# Side chains at the interface of a minibinder and y4xE

The target was UPF0437 protein y4xE, or possibly one domain of it: MTDLEELKQRVQKLQSRAATAKTQLHDLAECLPNYWTEIVAVAEKTFDAFAQLDAAKRELAASENSR

The starting design was a minibinder of 83 residues: SNEEEELVKKLSPEQKILHRRFIAIINSLVPRIKAKLRSGELTLEGAKNFLIMVAETFGEKLGPKLGKVVADKAIKEIEKVFQ

Predicted starting complex, target first:
């Protein structure tokens, strides 16, 4: 697998993880005030996923521009 | 009082509880966001986009104005990393 293809697959995986975490955050926000402690943890998970996705997208963009 | 206090006064009791949870989530995330900004793992634009997404999620229940006010305050706080 090429470096560029590997980066593209990683971005896709991180996009899916970020979308799942965002959906979990949204669903827990609908249930408040019941699960306050869980929503903090899910918000932290969502942040981690978005931060990883941001870094991967930057790597991909840099790789594509190095042609 | 500030714009946030005026908007909160208009909230139902259930919405006031949700607002407090939203603030607590933002406050728990700010140090994590600052750490990644300091390390270079996260861009300021990435951090802003994330905070806007959270504000949109809670703004669906609290009103978009209040979501934006809280997000803008958090954005100003994380920008202090670069001062």
């Amino acid at each position: 697998m090429t470096d560029l293809e590997e980066l593209k697959q990683r971005v896709q995986k991180l996009q899916s993880r970020a979308a799942t975490a965002k959906t979990q955050l949204h669903d827990l926000a609908e249930c408040l005030p019941n699960y306050w402690t869980e929503i903090v943890a899910v918000a932290e998970k969502t942040f981690d996923a978005f931060a990883q996705l941001d870094a991967a997208k930057r790597e991909l963009a840099a790789s594509e521009n190095s042609r | 009082s500030n714009e946030e206090e005026e908007l909160v006064k208009k909230l139902s009791p259930e919405q006031k509880i949700l607002h407090r949870r939203f603030i607590a989530i933002i406050n728990s995330l700010v140090p994590r966001i600052k750490a990644k900004l300091r390390s270079g793992e996260l861009t300021l634009e990435g951090a802003k986009n994330f905070l806007i997404m959270v504000a949109e999620t809670f703004g669906e229940k609290l009103g978009p104005k209040l979501g934006k006010v809280v997000a803008d305050k958090a954005i100003k706080e994380i920008e202090k990393v670069f001062q």

The site on the target was mostly helical. One stretch carried K22, L25, H26, A29 and E30 and led into a loop holding L32 and P33. A largely nonpolar surface followed, including W36, I39, V40, A43, F47 and F50, with the charged E44, D54 and R58 alongside. The binder faced this site with helix 2, helix 3 and the loop between them.

All structures and binding outcomes described here were computed rather than measured. Each design made one substitution in the reference, meaning the best design up to that point, and was compared with it.

## The binder's loop and helix 2

Our model estimated that T43->S, in the binder's loop, boosted binding. Threonine had rested against target R58, whereas serine hydrogen-bonded to target D54 through both its backbone and its side chain. A small hydroxyl residue suits a carboxylate partner, and losing the methyl group may have let the loop settle into that arrangement. This design became the reference.

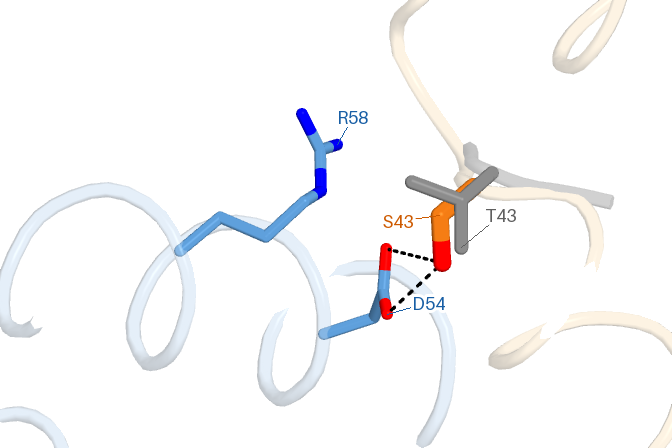
T43->S beside target D54 and R58, with the old side chain in gray, the new one in orange and target residues in blue. These views use one predicted model apiece and draw its polar contacts as dashes; only those that persist from model to model count as bonds in the text.

As far as binding the target went, I25->V in helix 2 was predicted to be neutral. Valine, though one carbon smaller, touched target I39, V40 and A43 just as isoleucine had. Either branched hydrocarbon apparently covered this nonpolar patch adequately, and the reference kept I25.

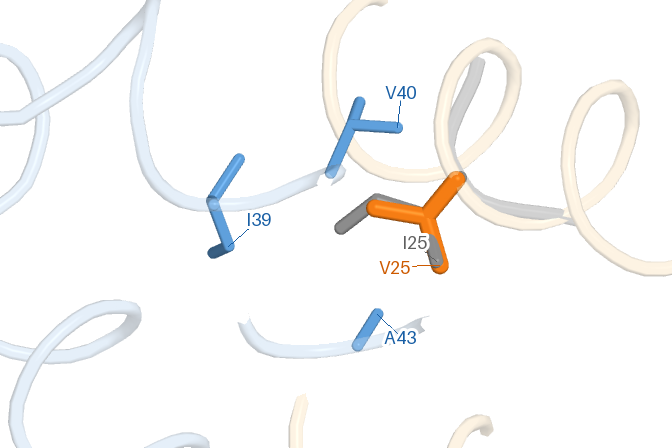
I25->V with target I39, V40 and A43.

Owing to L18->I, earlier in helix 2, the modelled complex strengthened. Both isomers lay against target L32, but the neighbouring binder residue I17 gained a contact with target P33. Isoleucine branches closer to the backbone, which may have adjusted the fit against the target's loop, although the contacts offered only that indirect clue. I18 was carried forward with S43.

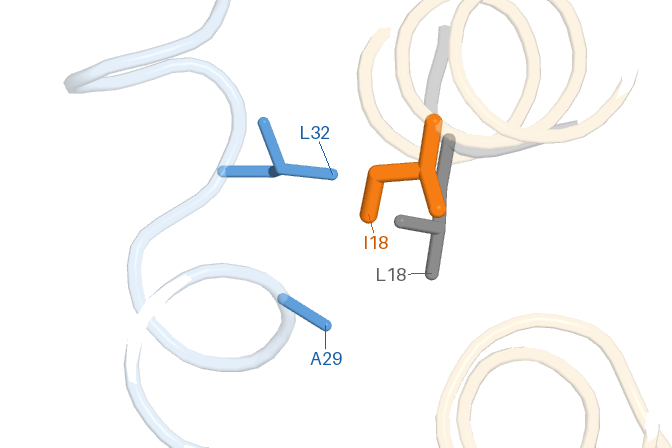
L18->I with target A29 and L32.

## Helix 3 near target E30

My read of the prediction for K61->Q in helix 3 was that it probably made no real difference to affinity. Lysine had leaned on target E30 and hydrogen-bonded to its backbone. Glutamine only grazed target A29 and E30, and binder F58 lost its contact with target L32. These interactions seemed to contribute little on balance, and K61 stayed.

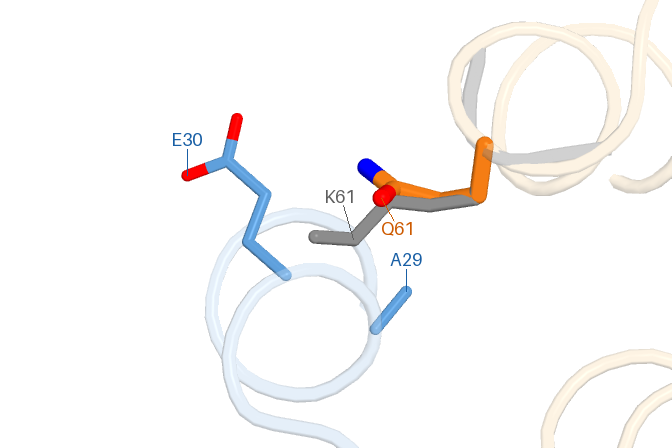
K61->Q with target A29 and E30.

Carrying E60->S, the computed complex appeared as stable as the reference. The binder's glutamate had hydrogen-bonded to target H26 while sitting near the like charge of target E30, whereas serine scarcely reached E30. Giving up a hydrogen bond and relieving a repulsion may have cancelled out, or neither may have mattered much. The substitution was not kept.

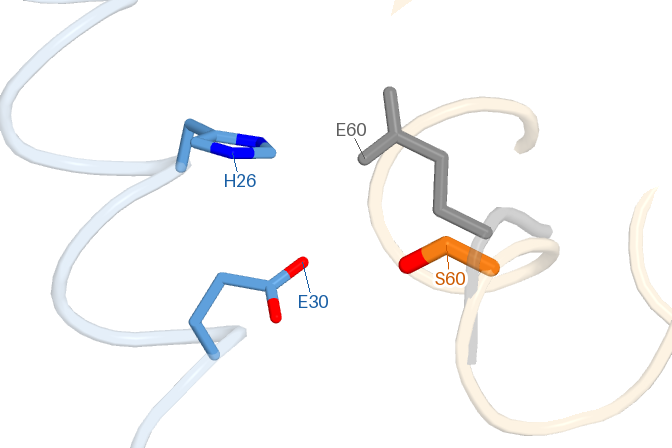
E60->S with target H26 and E30.

## The two ends of the site

Predicted binding strength for the I18->W variant was far lower than for the reference. Isoleucine had touched target L32, and tryptophan reached target A29 as well. Binder R21 gained packing and a backbone hydrogen bond at target P33, but binder I17, S28 and M53 lost their respective contacts with target P33, E44 and L25. Such scattered changes suggested that the bulky ring had shifted the binder on the target. I18 was retained.

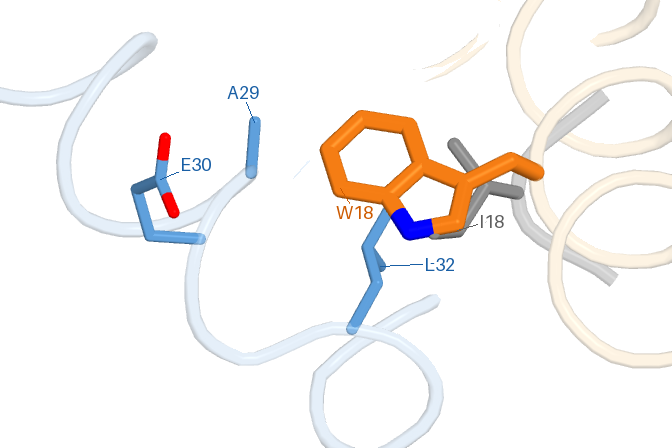
I18->W with target A29, E30 and L32.

Our model estimated that G46->Y, early in helix 3, greatly diminished binding. Glycine had only brushed target D54, while tyrosine pressed against it. That added contact did not itself explain the loss. Glycine lets helices approach closely, so a plausible reading was that the ring crowded the aspartate engaged by binder S43. The reference kept G46.

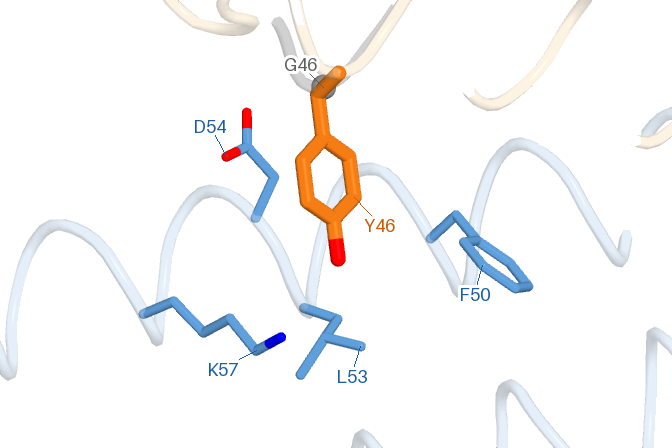
G46->Y with target F50, L53, D54 and K57.

## Around target E44 and H26

For binding to the target, S28->A in helix 2 was computed to be neutral. Serine had hydrogen-bonded to target E44, and alanine made only glancing contact with target V40 and E44. Surface hydrogen bonds compete with water and often yield little net energy, which may have been the case here. S28 remained.

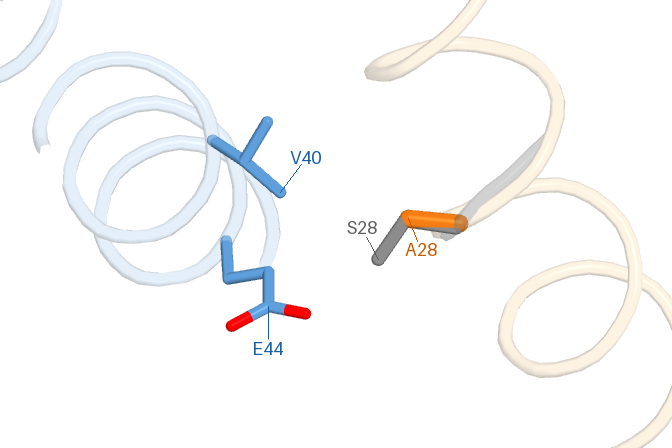
S28->A with target V40 and E44.

With E60->T in helix 3, the modelled complex held together as before. The hydrogen bond to target H26 and the repulsion from target E30 both disappeared, leaving threonine in faint contact with E30. As with serine, a short neutral side chain seemed to serve about as well as glutamate, and the reference was unchanged.

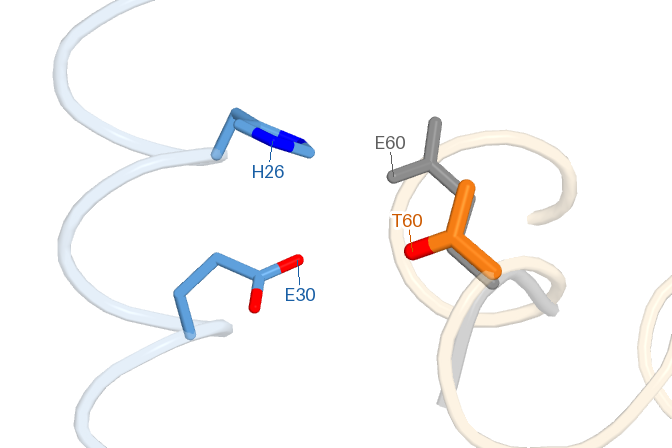
E60->T with target H26 and E30.

I read the prediction for T57->I, a turn earlier in helix 3, as a probable gain in affinity. Threonine had touched target H26. Isoleucine kept that contact and extended to target L25, which binder M53 no longer touched. Both side chains branch at the beta carbon, but isoleucine is larger and lacks the hydroxyl, so it likely made a better partner for the leucine. I57 joined the reference.

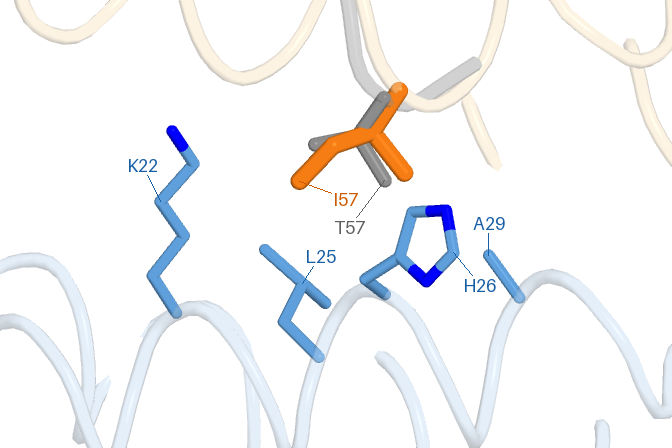
T57->I with target K22, L25, H26 and A29.

## The charged rim

Computed binding strength for the R38->K variant seemed level with the reference. Neither arginine nor lysine at this helix 2 position made a lasting contact with the target. Since the positive charge was also preserved, the target presumably met much the same surface. R38 stayed.

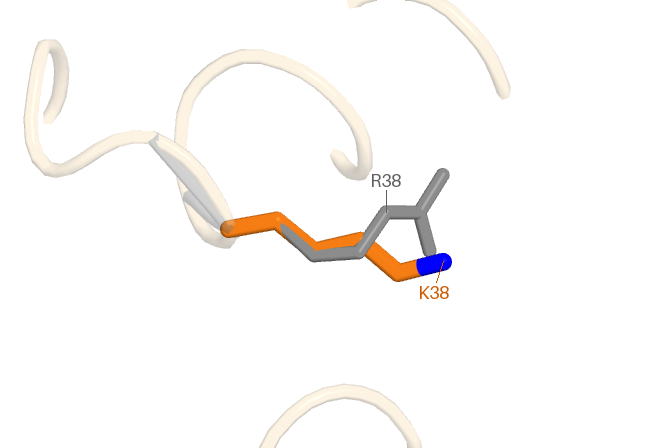
R38->K, with no target residue near enough to be drawn.

Our model estimated that E41->L, in the binder's loop, did not change binding. Before and after, the residue hydrogen-bonded to target R58 through its own backbone. Such a bond needs no particular side chain, which probably explained why a hydrocarbon could replace a charge. E41 was retained.

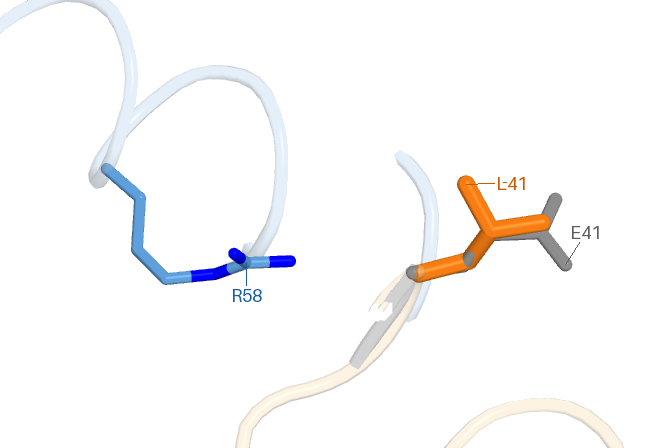
E41->L with target R58.

As far as binding went, the charge reversal E60->R was predicted to be neutral. Arginine formed a salt bridge with target E30, replacing both the repulsion and the hydrogen bond to target H26. With glutamate, serine, threonine and arginine all faring alike, position 60 appeared to have little influence, perhaps because water screened its interactions. The reference kept E60.

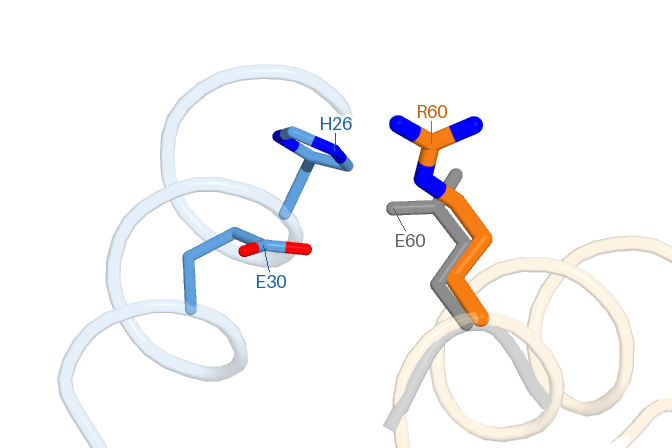
E60->R with target H26 and E30.

## The nonpolar surface from target L32 to F50

Owing to I25->E in helix 2, the modelled complex weakened sharply. Isoleucine had covered target I39, V40 and A43, but glutamate touched only V40. Binder R21 also lost its contact with target L32 and its hydrogen bond to the backbone of target W36, and binder S28 lost its bond to target E44. Because valine had been tolerated, the likely cause was the cost of stripping water from a charge on a nonpolar patch. I25 stayed.

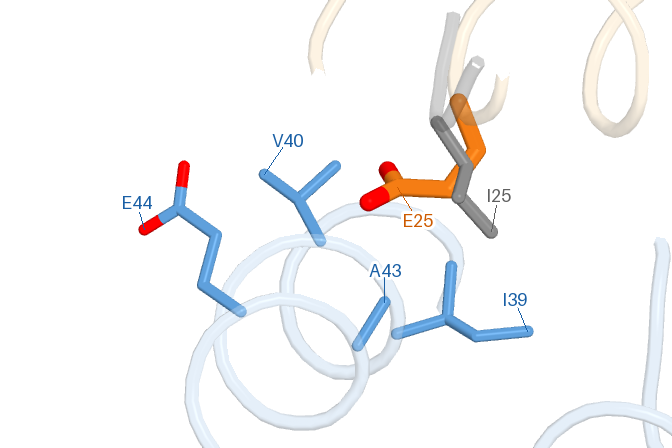
I25->E with target I39, V40, A43 and E44.

My read of the prediction for R21->L, a turn earlier in helix 2, was a probable gain in affinity. Arginine had lain against target L32, W36 and I39 and hydrogen-bonded to the W36 backbone. Leucine gave up that bond but kept the same packing partners. The position apparently rewarded hydrocarbon, which leucine supplied without bringing a charge among nonpolar residues. This design became the reference.

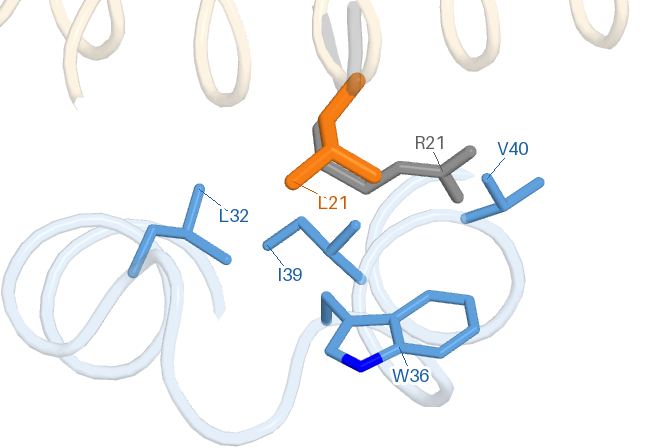
R21->L with target L32, W36, I39 and V40.

Carrying F50->L in the binder's helix 3, the computed complex appeared less stable than the reference. The binder's phenylalanine had spanned target T46, F47 and F50, and leucine kept the aromatic partners but lost T46. New contacts from binder R32 to target F47 and from binder F58 to target I39 evidently did not compensate. The broad ring probably filled this aromatic region better, and binder F50 was retained.

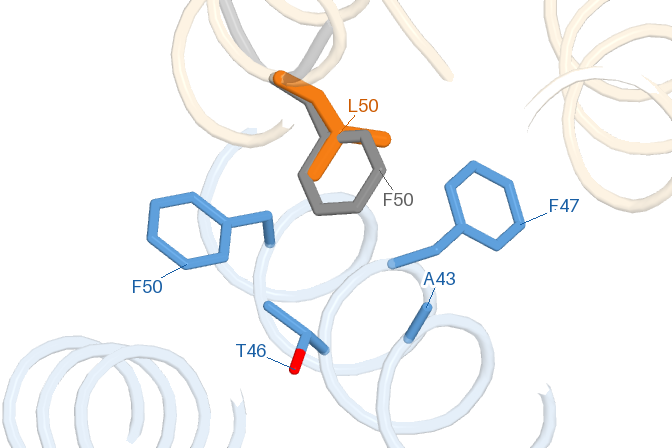
Binder F50->L with target A43, T46, F47 and F50.

## The whole interface

The best design combined T43->S, L18->I, T57->I and R21->L. It was predicted to bind far better than the start, and its interface was modelled with confidence.

Its sequence was: SNEEEELVKKLSPEQKIIHRLFIAIINSLVPRIKAKLRSGELSLEGAKNFLIMVAEIFGEKLGPKLGKVVADKAIKEIEKVFQ

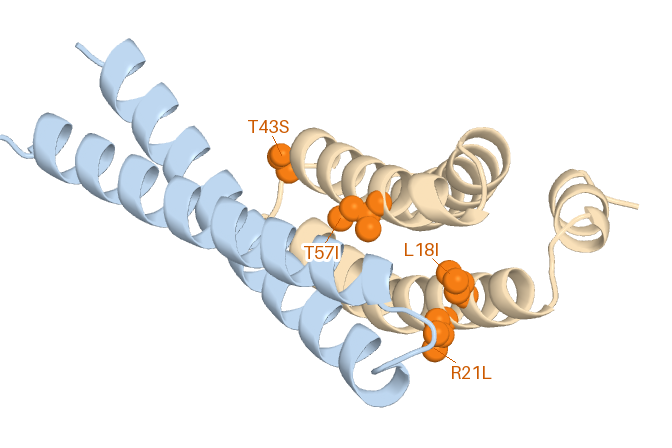
The final complex, with the target in pale blue, the binder in pale orange and the side chains that differ from the start as orange spheres.

The predictions favored well-fitted nonpolar side chains along both binder helices: isoleucine at 18 against target L32, leucine at 21 against target L32, W36 and I39, and isoleucine or valine at 25 over target I39, V40 and A43. On helix 3 they favored phenylalanine at 50 among the target's aromatics and isoleucine at 57 against target L25 and H26. Binder L29, I33, K36 and L42 also surrounded target F47, but their preferences went untested.

Among polar positions, the predictions favored serine at binder position 43, paired with target D54, and were indifferent to the substitutions tried at 28, 38, 41, 60 and 61. They argued against a bulky ring at binder position 18 or 46, a negative charge at 25, and trading the aromatic ring at 50 for leucine.